# A nanobody against a SnoaL-like domain

The nanobody covers a patch where a helix runs beside exposed β-strands, mixing charged side chains, hydrophobic surface and accessible backbone. The target is a SnoaL-like domain-containing protein from the Terrabacteria group. All structures and binding effects here are computed estimates that experiments would have to confirm.

Target: MTLSYAAGHDLLDALVEARMRYDGDAFTALFAEEAQVSLDPFTAPLTGHNALRAYLLEAAEAERHYDLAVERHWVSGDTVLAAWHASWTRRTDESKVRQAGFLAAEVGGDGRIVRLRLWTVTREPLAG

Starting binder: EVQLVESGGGLVQPGGSLRLSCAASGFYFSWRSMSWVRQAPGKGLEWVSYISTGSANINYADSVKGRFTISRDNSKNTLYLQMNSLRAEDTASYYCARHFGADEDFDVWGQGTLVTVSS

Computed backbone of the complex, before any changes:
């Protein structure tokens, strides 16, 4: 399956909207039922819709004022690539967390993501 | 072609109000954080206000807090700045600017709109 540039945009737009709203139904609908999501290359992936919903619930409990921006995207065959950044207030100590990263989303024949890989750098809050 | 075009500037008396608009084109506006930045005559650039993609994070320079309100309408690709209780020191060219990445660097600027506050 070869994705268009516009299809890559539409997929990312839906992904960003669902993530920012912590919308479990909208979020999981973008993924195949057995999809794997690697939040970082050195940890086991989240697998399947239940794990993805649990991830969103955990994020909602930890984050306030979450913001996600896509700087640029590319499409290569069945894979959507994007440079992005995010920020939020950590609920436990009210500190500002900044994150920047890159993603690769491999899309299956039915148009849903079968594998999402993230590479991230997290900037810890600066002391006063 | 990526463009930011400001409008709404003009001459206003102290204590008055103006609403600035910034029309964005050539990029996915809803994906980008935006700021207003101003430059008083003969002075350097001063950051004024920031708004995130979904408007969840909004910040103001201390000099404008309580008087200015930033907003955006992603369906119209437009950024706004409502300026109330204007003072002479608010006289400046006002620019909308698109953030490049996670830090405060900007990669696209508008041409600016002049606001003059005088009696």
């Amino acid at each position: 399956m070869t994705l268009s540039y516009a299809a890559g945009h539409d997929l990312l737009d839906a992904l960003v909207e669902a993530r920012m709203r912590y919308d479990g139904d909208a979020f999981t609908a973008l993924f195949a039922e057995e999809a794997q999501v690697s939040l970082d290359p050195f940890t086991a992936p989240l697998t399947g819709h239940n794990a993805l919903r649990a991830y969103l619930l955990e994020a909602a409990e930890a984050e306030r004022h979450y913001d996600l921006a896509v700087e640029r995207h590319w499409v290569s065959g069945d894979t959507v690539l994007a440079a992005w950044h995010a920020s939020w207030t950590r609920r436990t100590d009210e500190s500002k967390v900044r994150q920047a990263g890159f993603l690769a989303a491999e899309v299956g024949g039915d148009g849903r993501i079968v594998r999402l890989r993230l590479w991230t750098v997290t900037r810890e809050p600066l002391a006063g | 072609e990526v463009q930011l075009v400001e409008s709404g500037g003009g001459l206003v008396q102290p204590g008055g109000s103006l609403r600035l608009s910034c029309a964005a084109s050539g990029f996915y506006f809803s994906w980008r954080s935006m700021s207003w930045v101003r430059q008083a005559p003969g002075k350097g650039l001063e950051w004024v206000s920031y708004i995130s993609t979904g408007s969840a994070n909004i910040n103001y320079a201390d000099s404008v807090k309580g008087r200015f309100t930033i907003s955006r309408d992603n369906s119209k690709n437009t950024l706004y700045l409502q300026m109330n209780s204007l003072r002479a020191e608010d006289t400046a060219s006002y620019y909308c600017a698109r953030h490049f990445g996670a830090d405060e660097d900007f990669d696209v600027w508008g041409q600016g709109t002049l606001v003059t506050v005088s009696s």

Numbering runs sequentially along each chain, without an antibody scheme. Each step modifies the baseline, the best design so far.

## CDR1 and CDR2 along the helix and strands

Step 1 makes the binder substitutions W31I/S33W/S52P. W31 lies against target H9, L12, V70 and H73, hydrogen-bonds to D13 and pairs backbones with V70. S33 grazes target D67, while S52 hydrogen-bonds to it. The combination seems to diminish predicted affinity greatly, and no reliable pose emerges. Losing the indole, adding bulk or constraining the backbone with proline could each contribute.

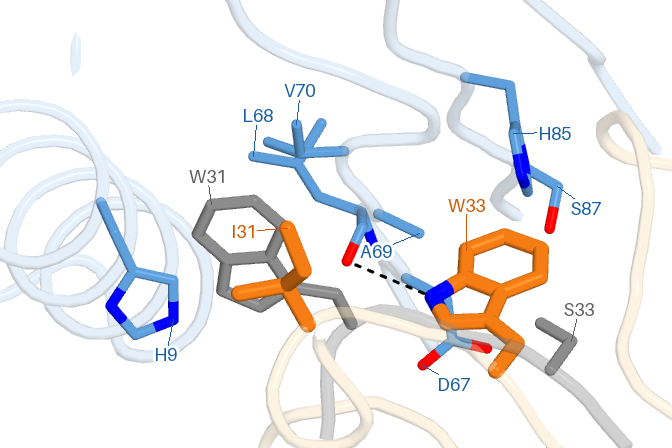
W31I and S33W near target H9, D67, V70 and H85, with old side chains gray, new ones orange and target residues blue. Dashes in these pictures mark polar contacts in a single prediction; the description keeps to bonds found in a majority of the models.

Step 2 tries A56L, where the binder's alanine rests on target H65. The change seems to do essentially nothing for modelled binding and is not kept. Leucine only brushes target M20, H65 and Y66. Binder N57 gains contact with target D67 while binder T53 loses its hydrogen bonds there, so the effects may cancel.

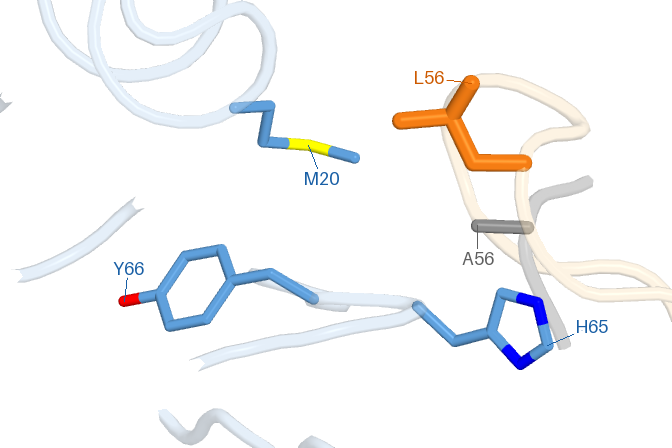
A56L beside target M20, H65 and Y66.

Step 3 makes one change to the binder, S30D, at a serine that lightly touches target D13. The predicted outcome is a steep decline. There is no dependable pose to inspect, but repulsion between the two carboxylates is plausible.

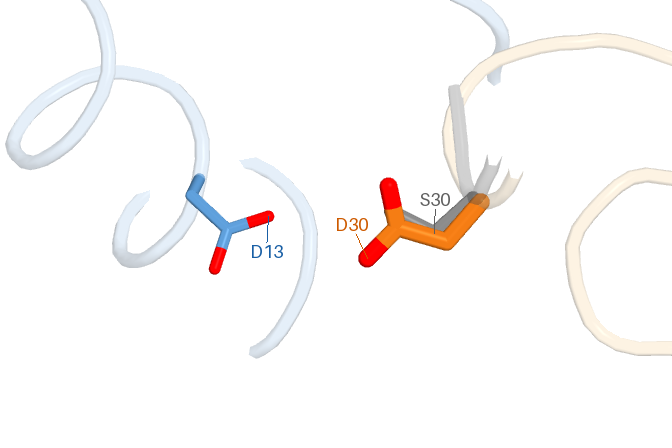
S30D near target D13, with the variant laid onto the earlier pose.

Step 4 introduces Y28R/S33R/F100Y. Binder Y28 leans on target H9, S33 skims target D67, and F100 has no lasting contact. The trio seems to enhance predicted affinity and becomes the baseline. R28 forms a salt bridge with target D13, R33 rests on target A69, and Y100 just reaches target E71. A backbone hydrogen bond to target H85 passes from binder G101 to A102. Added positive charge probably suits this acidic patch, though this step cannot apportion credit.

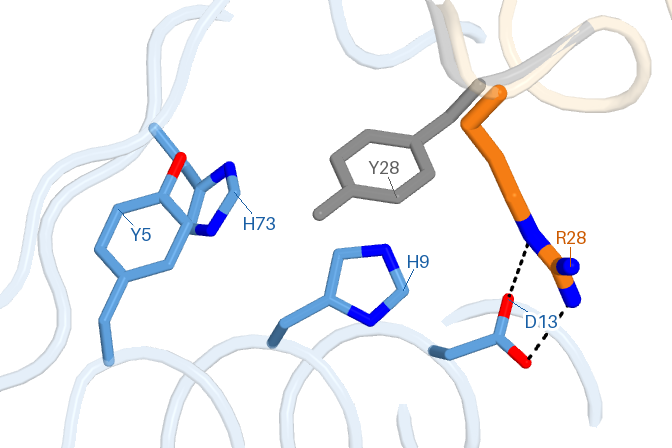
Y28R among target Y5, H9, D13 and H73.

Step 5, W31R, replaces the binder tryptophan nestled among target H9, L12, D13, V70 and H73. The change seems to hurt badly in the prediction, leaving no trustworthy pose. Arginine could in principle pair with D13, but probably cannot replace a broad ring against leucine and valine.

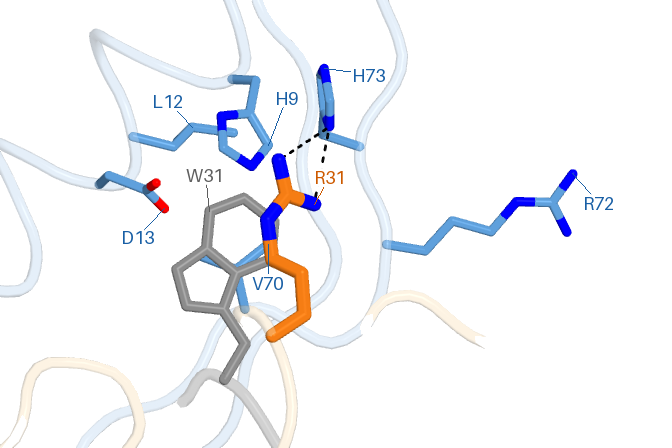
W31R among target H9, L12, D13, V70 and H73.

## The strand around target D67

Step 6 applies S52W/A56S/G101A. Binder S52 hydrogen-bonds to target D67, A56 contacts target H65, and the G101 backbone bonds to target E71. The computed outcome is no appreciable change, so the baseline stays.

W52 spreads across target D67, A69 and H85 through S87, and the S56 and A101 backbones bond to target D67 and H85, respectively. However, binder T53 and A102 lose hydrogen bonding, and binder R33 approaches the likewise positive target R98. These costs may offset the added packing.

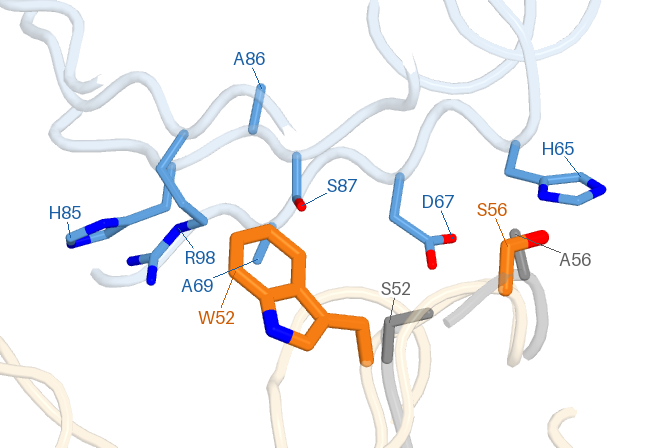
S52W and A56S near target H65, D67, A69, H85 and S87.

Step 7 is R28I/S52T/A56T. Beforehand, binder R28 pairs with target D13, S52 bonds to target D67, and A56 touches target H65. Together the substitutions seem to diminish predicted affinity sharply. I28 meets target H9 instead, T52 touches D67 without a hydrogen bond, and T56 reaches target M20 and the Y66 backbone. Binder G54 also loses its bond to D67. The lost polar contacts may outweigh the gains, which include a salt bridge from binder R33 to D67.

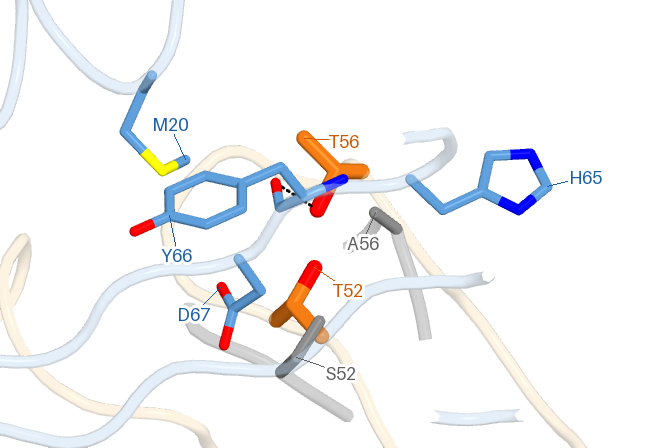
A56T and S52T beside target M20, H65, Y66 and D67.

## Between the helix and the strand edge

Step 8 tests W31I alone, at the binder residue spanning the target helix and V70 and H73. The change seems to hurt modelled binding severely, and no pose is convincing. Hydrophobicity alone appears insufficient: isoleucine lacks the indole's flat surface and hydrogen-bond donor.

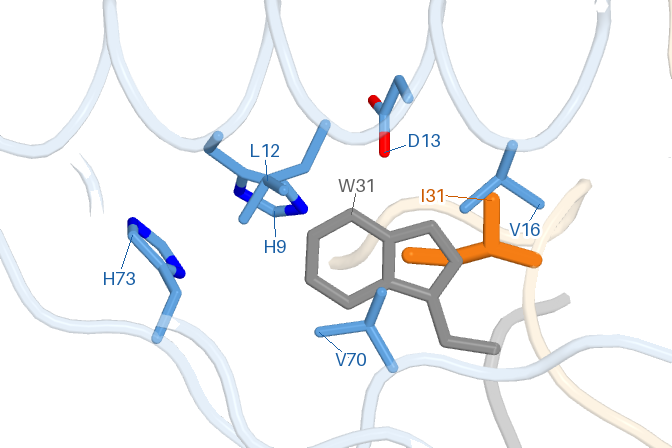
W31I among target H9, L12, D13, V16, V70 and H73.

Step 9 changes the binder by R32Y/S52K/Y100L. R32 lies against target E71 and bonds to its backbone, S52 bonds to target D67, and Y100 grazes E71. The predicted outcome is a large decline. Without a reliable pose, the contacts cannot show which substitution is responsible.

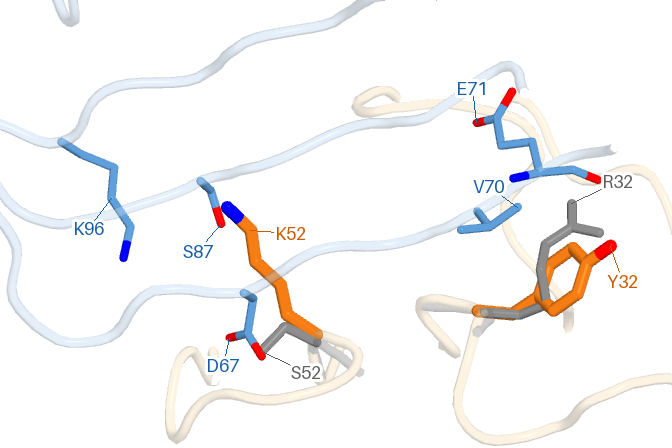
R32Y and S52K near target D67, V70, E71 and K96, with the variant laid onto the earlier pose.

Step 10, G54I, adds a side chain where the binder backbone bonds to target D67. It seems to diminish predicted affinity greatly. Isoleucine reaches target E17, M20 and R21, but binder R28 loses its salt bridge and R32 its bond to the target E71 backbone. The bulk may shift the binder, disturbing contacts in another loop.

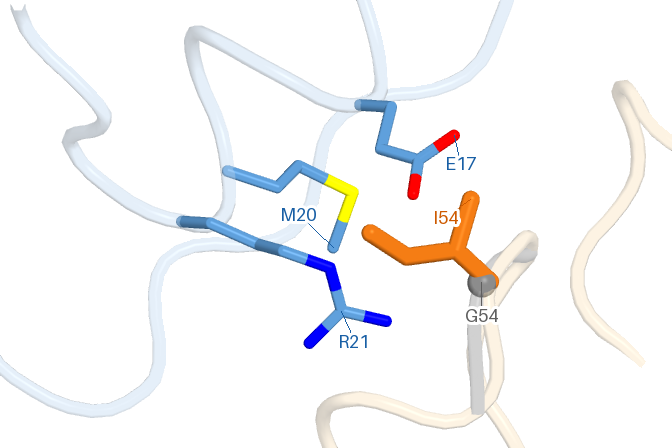
G54I near target E17, M20 and R21, with the old binder laid onto the new pose.

## Polar contacts at target D67, E71 and D13

Step 11 makes S52N, replacing the binder serine bonded to target D67. The change seems to hurt computed binding badly, and the pose becomes uncertain. The amide may fit the local hydrogen bonding poorly. Size alone is an unlikely cause, since tryptophan is tolerated within step 6's combination.

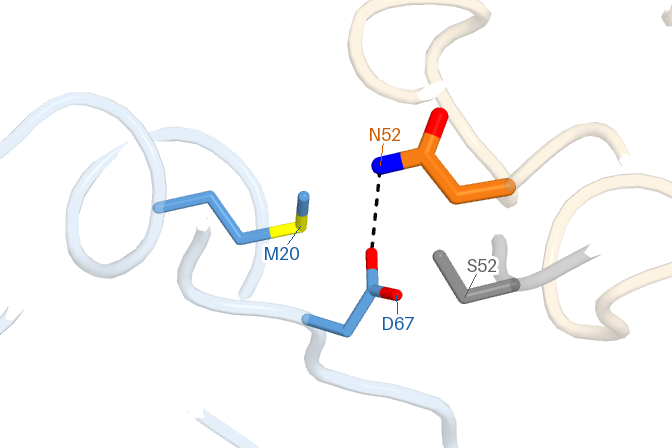
S52N near target M20 and D67.

Step 12 brings R32K, at the binder arginine that touches target E71 and bonds to its backbone. The predicted outcome is an improvement, and K32 joins the baseline. Lysine bonds to the backbones of target V70 and E71, and binder A102 settles against target H85. The compact ammonium group may fit this strand edge better than guanidinium does.

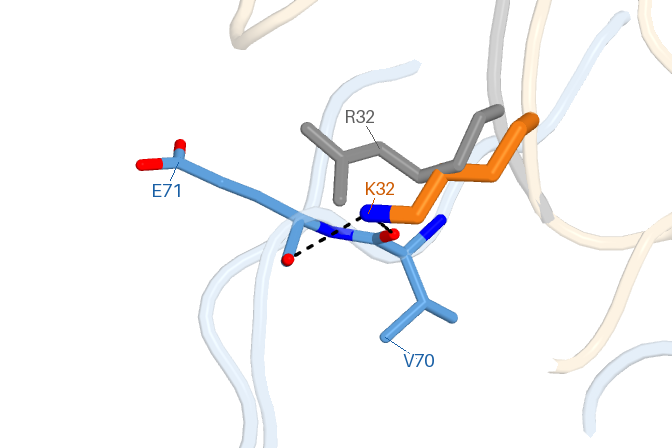
R32K beside target V70 and E71.

Step 13, R28Y, restores the binder's original tyrosine where arginine forms a salt bridge with target D13. It seems to diminish predicted affinity, so R28 stays. Tyrosine returns to target H9, and binder K32 and G101 gain polar contacts with target E71. These apparently fail to replace the lost bridge, suggesting that R28 contributes to the gain in step 4.

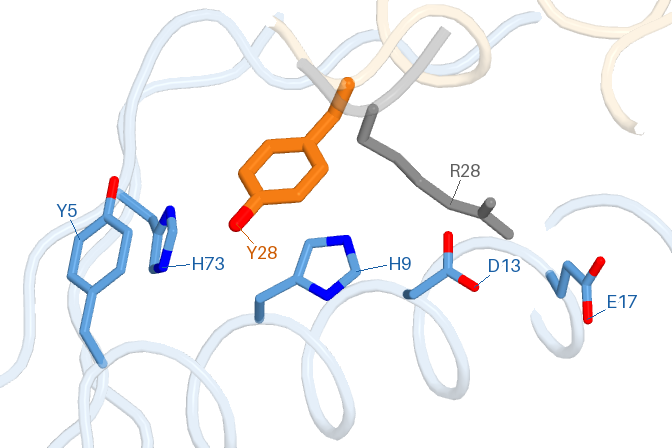
R28Y among target Y5, H9, D13, E17 and H73.

Step 14 tries S52D, at a binder serine that now simply rests against target D67. The change seems to help modelled binding and is carried forward. D52 sits close to D67, where like charges should repel, so that contact does not explain the gain. Binder R33 gains a hydrogen bond to target S87, and T53 adds packing against D67. The carboxylate might position R33 in a way neutral asparagine cannot, but this is conjecture.

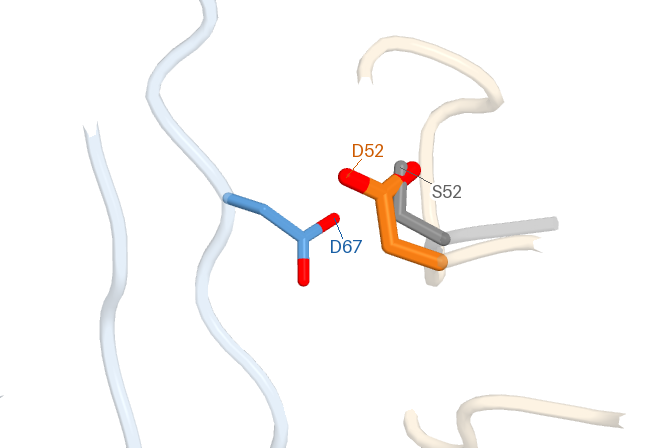
S52D beside target D67.

Step 15 makes Y100H, where the binder's tyrosine lies against target E71. The computed outcome is essentially no change, and Y100 remains. The smaller ring only skims E71, while binder A102 gains packing and a backbone hydrogen bond with target H85, perhaps compensating.

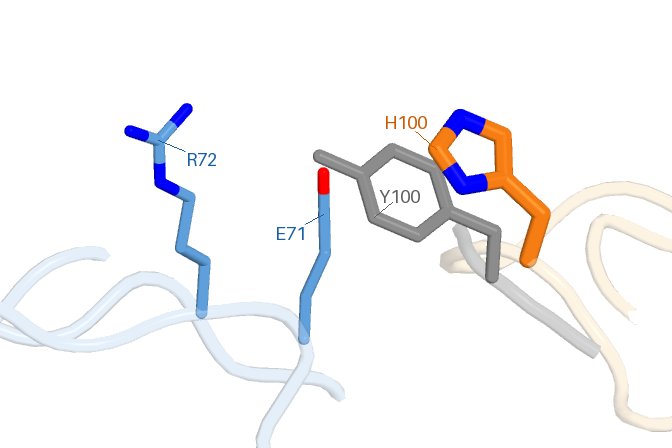
Y100H near target E71 and R72.

## The whole interface

The best design carries Y28R/R32K/S33R/S52D/F100Y. It is predicted to bind far better than the starting nanobody, and its interface is modelled with confidence.

Final binder: EVQLVESGGGLVQPGGSLRLSCAASGFRFSWKRMSWVRQAPGKGLEWVSYIDTGSANINYADSVKGRFTISRDNSKNTLYLQMNSLRAEDTASYYCARHYGADEDFDVWGQGTLVTVSS

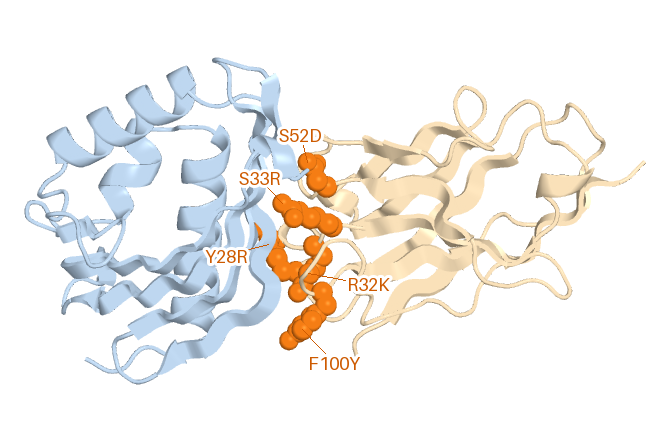
The final complex, with the target pale blue, the binder pale orange and side chains that differ from the start as orange spheres.

In CDR1, the predictions favor tryptophan at binder position 31, spanning helix and strand while pairing backbones with target V70. They favor positive side chains around it: R28 for target D13 and K32 for the backbone of V70 and E71. Binder R33 engages target D67, A69 and S87, although its contribution is never isolated.

In CDR2, the favored arrangement keeps T53 and a glycine at 54 bonded to target D67, with aspartate at 52 and N57 reaching target H65 and K96. In CDR3, D103 pairs with target R98. Binder positions 56 and 100 appear more forgiving.

The predictions argue against isoleucine or arginine at 31, aspartate at 30, asparagine at 52 and a bulky residue at 54. Extra packing brings no predicted gain here when established hydrogen bonds or salt bridges are lost along with it.